# Shaping an antibody against a HicB-like antitoxin

The target is a HicB-like antitoxin domain-containing protein, and the sequence here may be just one domain of it. Its binding site is made largely of loops rich in prolines and acidic residues, with parts of nearby helices and strands.

Target: MIRTYQYYAIFNFAEDGINVTFPDLPGCITCGDSVDEALLMAKEALELFLDGEPVEDIPPPQWLMPELLNLKDKAYLIEASITYY

Starting antibody Fv: VH: DVQLQESGPSLVKPSQTLSLTCSVTGDTSTSKLWSWIRKFPGNRLEYMGYVNSLGLTLYNPSLKSRISITRDTSKNQYYLDLNSVTTEDTATYYCANLLRGYWGQGTLVTVSA VL: DIVLTQSPATLSVTPGNSVSLSCRASQSVGTYLHWYQQKSHESPRLLIKYASRLESGIPSRFSGSGSGTDFTLSINSVETEDFGMYFCQQWYVQRLTFGGGTKLEIK

All structures and binding outcomes here are computed predictions, and none comes from an experiment. H: and L: mark the binder's heavy and light chains, each numbered sequentially, and residues without a prefix belong to the target. Each candidate is made from, and compared with, the best design so far, called the reference.

## H:Leu99Ile/L:Tyr50Arg

What happens when an isoleucine in CDR-H3 joins an arginine in CDR-L2?

Prediction: A large loss, so the starting design remains the reference. There, H:Leu99 rests against Phe49 and L:Tyr50 against Pro59. The candidate cannot be placed reliably on the target. Disturbed nonpolar packing is a plausible cause, though either mutation could be responsible.

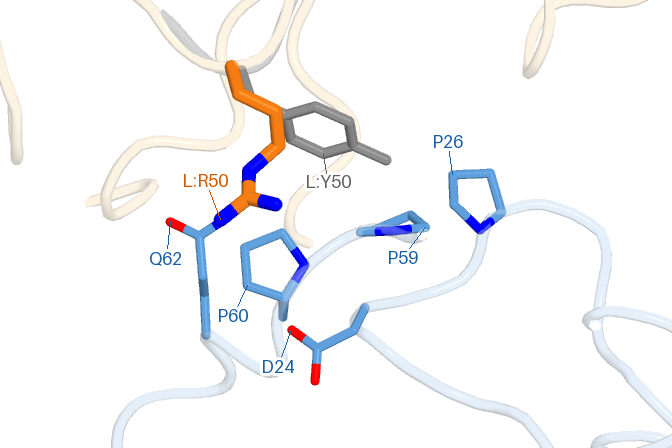
L:Tyr50Arg is laid onto the reference pose near Pro59 and Pro60, with the old side chain gray, the new one orange and target residues blue. Throughout, dashed lines are the polar contacts of just the one model drawn; the description keeps to bonds found in a majority of the models.

## L:Gln94Met

How does methionine compare with glutamine in CDR-L3?

Prediction: The loss is large, and the mutation is dropped. L:Gln94 lies against Thr21, Pro26 and Ile29 and hydrogen-bonds to the backbone of Phe22, Leu25 and Gly27. Methionine is similar in length but lacks the amide for those bonds, which probably explains why no dependable pose emerges.

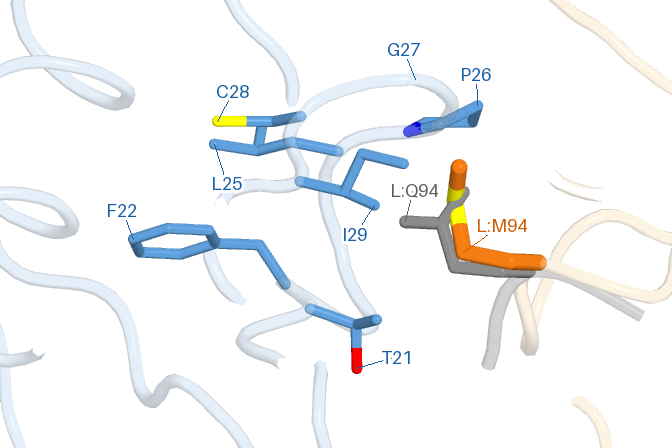
L:Gln94Met is overlaid on the reference pose beside Phe22, Leu25 and Gly27.

## H:Leu33Val/L:Gly30His

What comes of shortening a CDR-H1 side chain and adding one in CDR-L1?

Prediction: A gain, and both mutations are carried forward. H:Leu33 only grazes Pro26 and Gly27, whereas valine settles against Gly27. L:His30 reaches Gln62, where glycine has no lasting contact. Elsewhere, L:Tyr92 meets Pro23 and H:Lys32 loses its bond to the Asp51 backbone. Closer packing at either mutated site may account for the improvement.

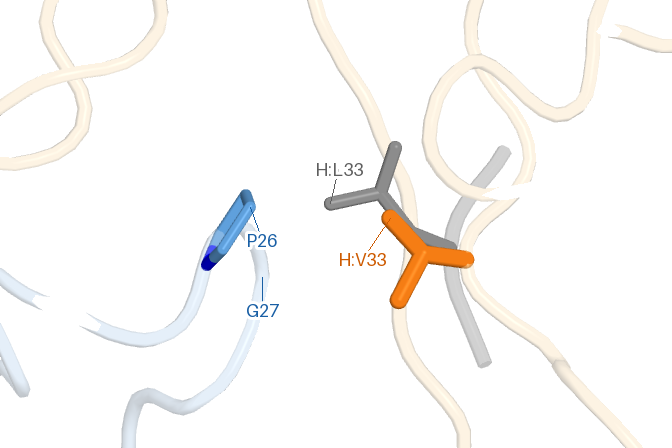
H:Leu33Val is shown with Pro26 and Gly27.

## H:Ser31Asn/H:Asn52His

How do larger polar residues fare in CDR-H1 and CDR-H2?

Prediction: They bring a large loss and are discarded. In the reference, the H:Ser31 backbone bonds to Glu53, and H:Asn52 bonds to the backbone of Gly27 and Ile29. The candidate has no trustworthy pose. A histidine ring may fit poorly so near the target's main chain, but its effect is not isolated.

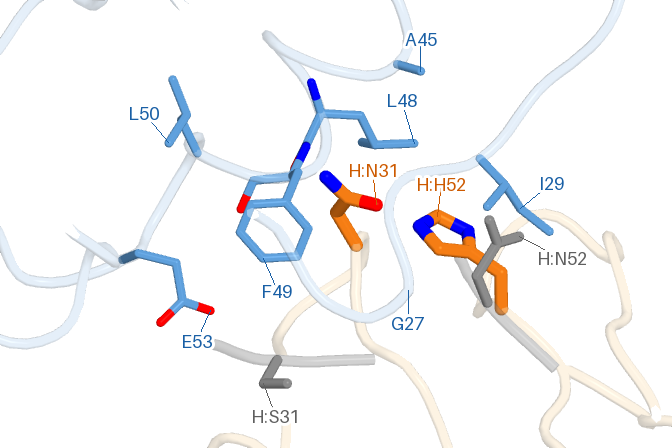
H:Ser31Asn/H:Asn52His is laid onto the reference pose near Gly27, Ile29 and Glu53.

## L:Trp91Asp/L:Val93Asn

What if two hydrophobic residues in CDR-L3 turn polar?

Prediction: The pair yields a gain and enters the reference. Aspartate keeps tryptophan's contact with Pro26, which L:Leu96 now also touches. While L:Val93 merely brushes Pro23, asparagine packs against it, and their backbones share a hydrogen bond. The loop seems to seat more closely, through either mutation or both.

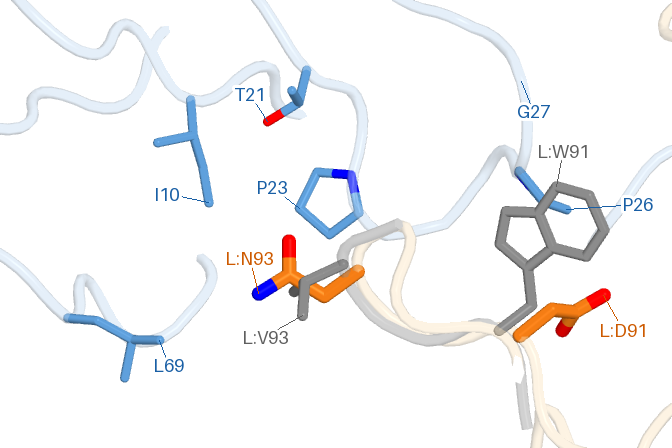
L:Trp91Asp/L:Val93Asn appears with Pro23 and Pro26.

## L:Tyr32Leu/L:Lys49Asn

What follows from leucine in CDR-L1 and asparagine in the light framework?

Prediction: A loss, leaving the reference as it is. L:Tyr32 hydrogen-bonds to Asp24 and the Pro60 backbone, while leucine only lies against Asp24 and Pro26. Asparagine gives up the salt bridge from L:Lys49 to Asp57. The L:His30 bond to Gln62 also disappears, and some packing on the prolines shifts. The missing polar links are the likely cost.

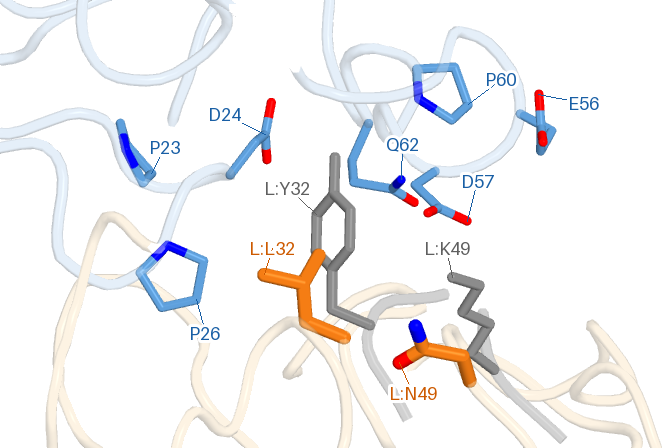
L:Tyr32Leu/L:Lys49Asn is drawn with Asp24, Asp57 and Pro60.

## L:Tyr32His

What does histidine do at that CDR-L1 position?

Prediction: It gives a gain and is kept. Histidine preserves tyrosine's hydrogen bonds to Asp24 and the Pro60 backbone and still leans on Asp24. It sheds the packing against Pro60 and Gln62, and L:Leu96 eases off Pro26. A smaller ring may make the same bonds more comfortably, although the contacts alone do not explain the gain.

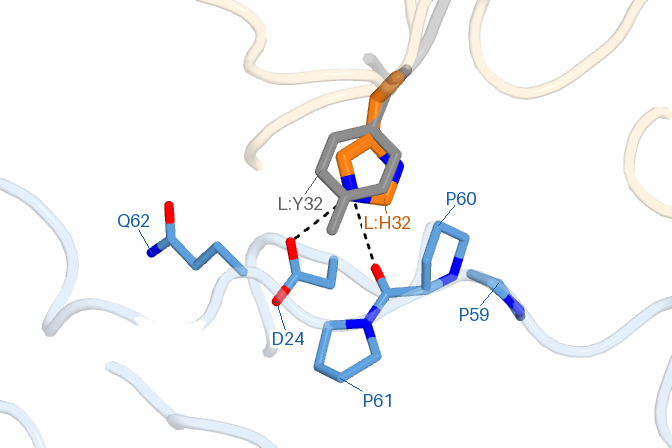
L:Tyr32His is shown among Asp24, Pro60 and Gln62.

## H:Leu58Asn

Does a polar replacement for this CDR-H2 leucine matter?

Prediction: There is little change, and the reference stands. Neither side chain holds a contact with the target, which probably explains the indifference, even though L:Gln94 loses its packing against Pro26.

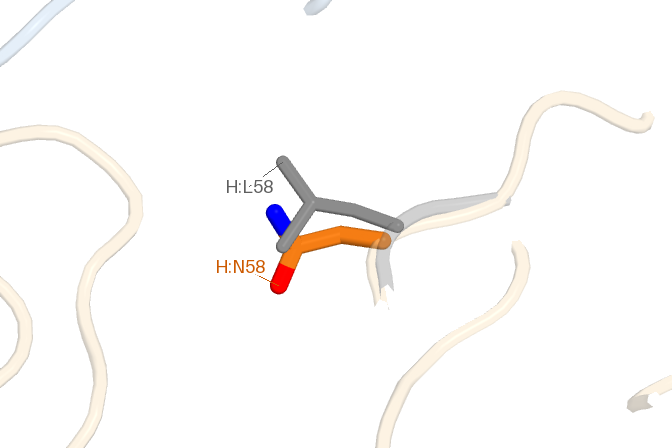
H:Leu58Asn is shown with no target residue close enough to draw.

## H:Ser53Gln/L:Arg53Lys

How does glutamine in CDR-H2 combine with lysine in CDR-L2?

Prediction: The candidate is about level and is not adopted. H:Ser53 sits against Leu48, and L:Arg53 bonds to the Glu56 backbone. Their replacements only skim the same partners, suggesting that neither contact is decisive.

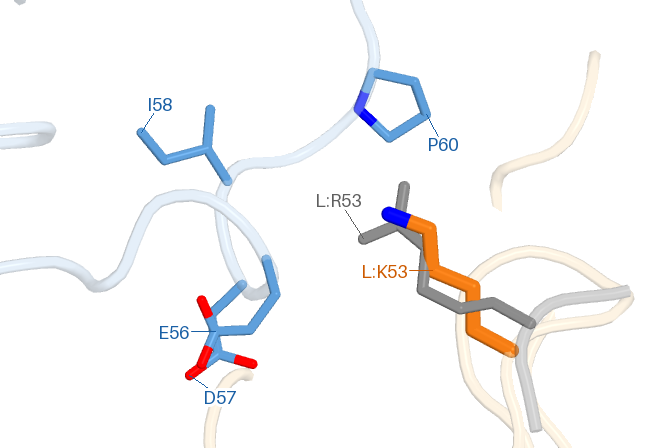
L:Arg53Lys appears near Glu56 and Asp57.

## H:Leu58Asn/L:Leu96Tyr

What if the CDR-H2 asparagine comes with a tyrosine in CDR-L3?

Prediction: No clear change, so neither is kept. H:Asn58, like the leucine, stays clear of the target. L:Tyr96 firms up a faint contact with Pro26 and bonds to the Gly27 backbone. Meanwhile, H:Thr30 and H:Ser31 gain hydrogen bonds, but H:Thr30 leaves Gly52 and H:Lys32 leaves Phe49 and Asp51. These shifts may cancel out.

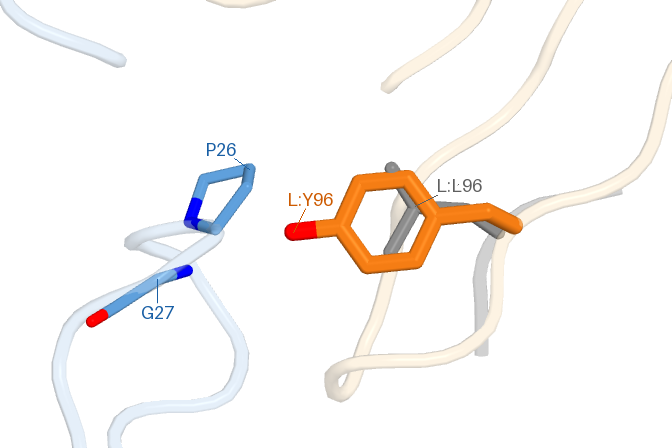
L:Leu96Tyr is drawn beside Pro26 and Gly27.

## L:His30Gly/L:His32Ser

What is the effect of small residues in place of both CDR-L1 histidines?

Prediction: A loss results, and the histidines stay. L:His30 packs and hydrogen-bonds with Gln62, whereas glycine hardly reaches Gln62 or Leu64. Serine finds its own bond to Gln62 but lacks those of L:His32 to Asp24 and the Pro60 backbone. The shorter residues apparently cannot span this patch.

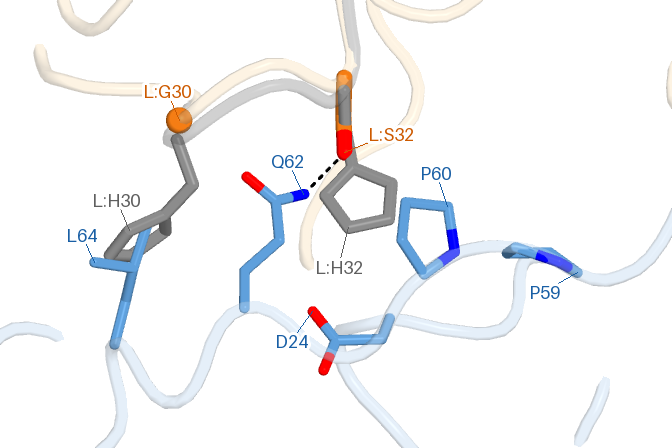
L:His30Gly/L:His32Ser is shown with Asp24, Pro60 and Gln62.

## H:Ser53Gln/H:Leu99Asn

How do amide side chains fare in CDR-H2 and CDR-H3?

Prediction: They perform much like the reference, which is retained. Glutamine keeps serine's contact with Leu48. Asparagine abandons leucine's packing against Phe49 and Pro59 and just brushes Glu53 and Asp57, and the L:Lys49 salt bridge is lost. New contacts from H:Lys32 to Glu53 and the Leu48 backbone may compensate.

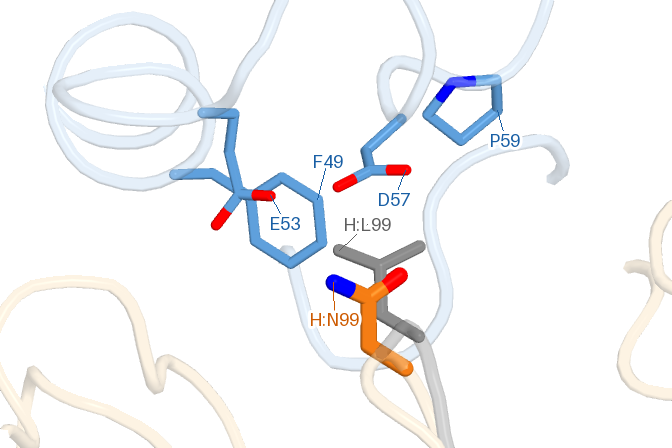
H:Leu99Asn appears among Phe49, Glu53, Asp57 and Pro59.

## L:Arg53Lys

What does the CDR-L2 lysine do alone?

Prediction: Essentially no change, and arginine stays. Lysine keeps the hydrogen bond to the Glu56 backbone and adds packing against that residue. Either long, positive side chain seems to suit this acidic stretch.

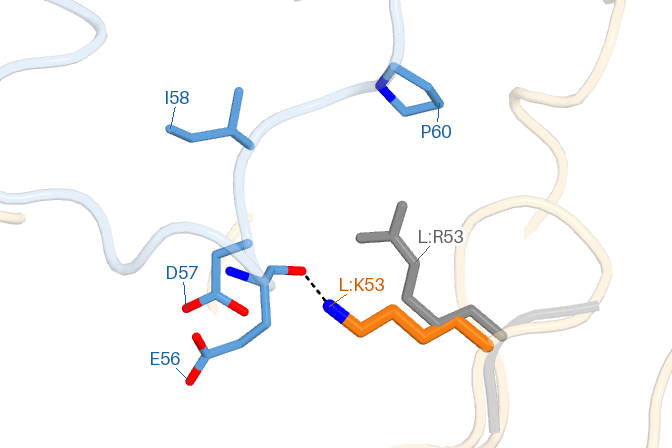
L:Arg53Lys is shown beside Glu56, Asp57 and Ile58.

## H:Leu58Asn/L:Arg53Lys

What happens when that lysine is paired with the CDR-H2 asparagine?

Prediction: The result is roughly even, and the pair is set aside. H:Asn58 is as detached as the leucine, lysine again bonds and packs with Glu56, and L:Gln94 slips off Pro26. Together the mutations behave much as they do separately.

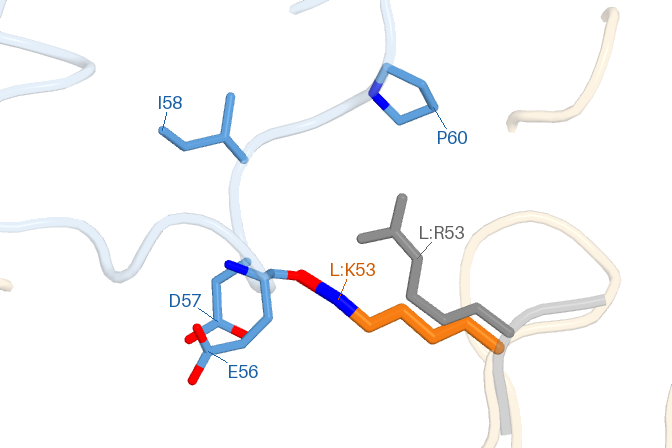
L:Arg53Lys is drawn with Glu56, Asp57 and Pro60.

## H:Thr30Glu/H:Val33Tyr

How does CDR-H1 respond to a glutamate and a tyrosine?

Prediction: With a large loss, so both are rejected. Glutamate touches Gly52 as threonine does, and tyrosine keeps valine's Gly27 contact while reaching Phe49. L:Gln94 loses its Pro26 packing, but that also happens in neutral candidates, so the contacts do not explain the drop. Crowding by the ring, or repulsion between glutamate and nearby Asp51 and Glu53, is possible.

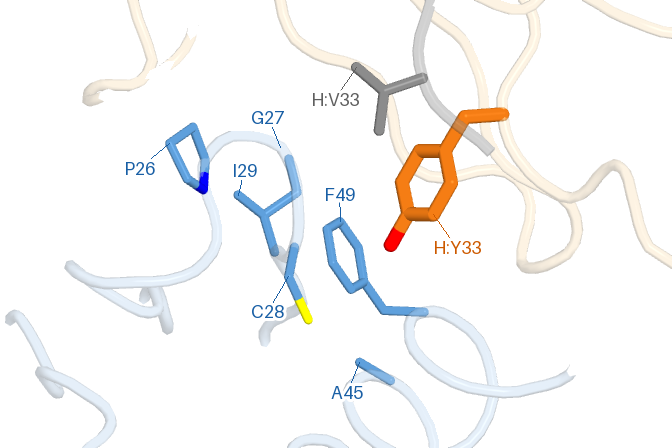
H:Val33Tyr is shown with Gly27 and Phe49.

## H:Lys32Trp/H:Tyr50His

What comes of tryptophan in CDR-H1 alongside histidine in CDR-H2?

Prediction: The candidate suffers a large loss and is dropped. In the reference, H:Lys32 lies along Phe49 and bonds to the Asp51 backbone, while H:Tyr50 covers Gly27 and Ile29. No reliable pose is found with the mutations. Losing a flexible positive residue beside an acidic loop could hurt, as could shrinking the ring over Ile29.

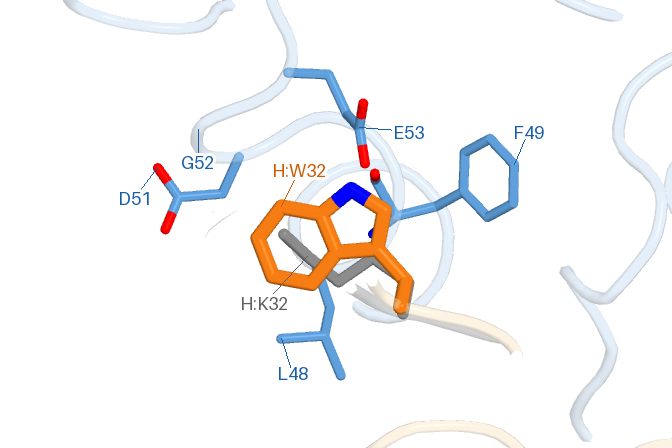
H:Lys32Trp is overlaid on the reference pose near Phe49, Asp51 and Glu53.

## H:Val33Leu/L:Asn93Val

What if these two positions return to their starting residues?

Prediction: A large loss follows, and the reference holds. Leucine still meets Gly27, but valine gives up the backbone bond and most of the contact with Pro23. H:Leu99 picks up Pro26, while the L:Lys49 salt bridge to Asp57 breaks. At least one of H:Val33 and L:Asn93 appears important, with the clearer contact change at the latter.

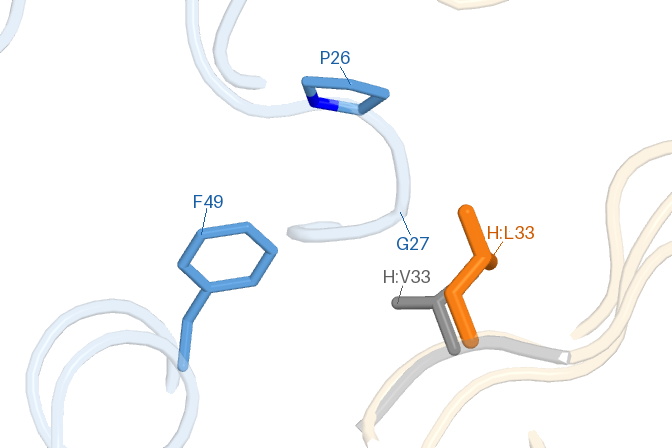
H:Val33Leu appears with Pro26, Gly27 and Phe49.

## H:Ser53Gln

What does the CDR-H2 glutamine do alone?

Prediction: It makes little difference, and serine stays. Serine rests against Leu48, while glutamine only grazes it, suggesting that close packing here contributes little.

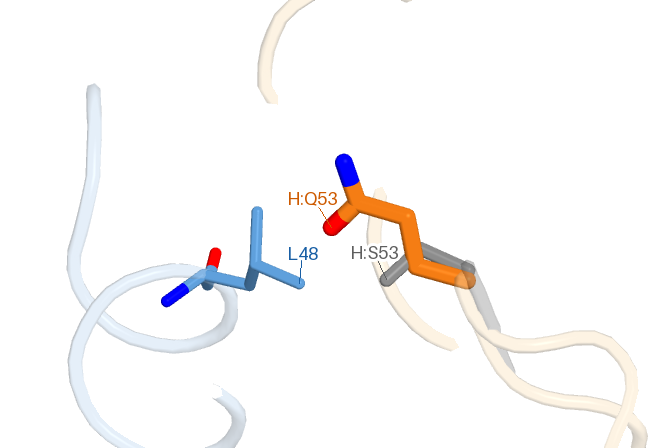
H:Ser53Gln is shown beside Leu48.

## H:Leu33Val/L:Gly30His/L:Tyr32His/L:Trp91Asp/L:Val93Asn

The best design carries these mutations and shows a large predicted gain over the start, with a confidently modelled interface.

Final Fv: VH: DVQLQESGPSLVKPSQTLSLTCSVTGDTSTSKVWSWIRKFPGNRLEYMGYVNSLGLTLYNPSLKSRISITRDTSKNQYYLDLNSVTTEDTATYYCANLLRGYWGQGTLVTVSA VL: DIVLTQSPATLSVTPGNSVSLSCRASQSVHTHLHWYQQKSHESPRLLIKYASRLESGIPSRFSGSGSGTDFTLSINSVETEDFGMYFCQQDYNQRLTFGGGTKLEIK

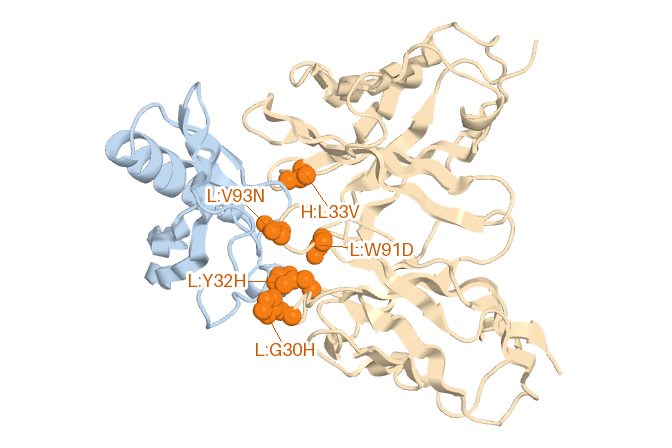
The whole final complex shows the target in pale blue and the binder in pale orange, with side chains that differ from the start as orange spheres.

What does this target want from a binder?

The predictions favor polar residues that bond to the exposed backbone from Phe22 to Ile29. The amide of L:Gln94 is the clearest case, with H:Asn52 and L:Asn93 supported by paired mutations. Around them, compact H:Val33 and aromatic H:Tyr50 cover Gly27, and L:Asp91 meets Pro26 without needing a large ring.

At Asp24 and Pro60, the predictions prefer L:His32 to tyrosine, with L:His30 holding nearby Gln62. Positive side chains face the acidic stretch from Asp51 to Asp57: H:Lys32 bonds to its backbone, while L:Lys49 and the unvaried H:Arg100 form salt bridges. L:Tyr50 supplies a ring against Pro59 and Pro60.

The mutations tried at H:Ser53, H:Leu58, L:Arg53 and L:Leu96 offer no predicted advantage, even when they add contacts. The predictions argue against methionine in place of L:Gln94. Less certainly, because the mutations come in pairs, they also disfavor bulkier residues at H:Lys32, H:Val33 or H:Asn52, replacing either H:Tyr50 or L:Tyr50, and giving up the hydrogen bonds of L:His32.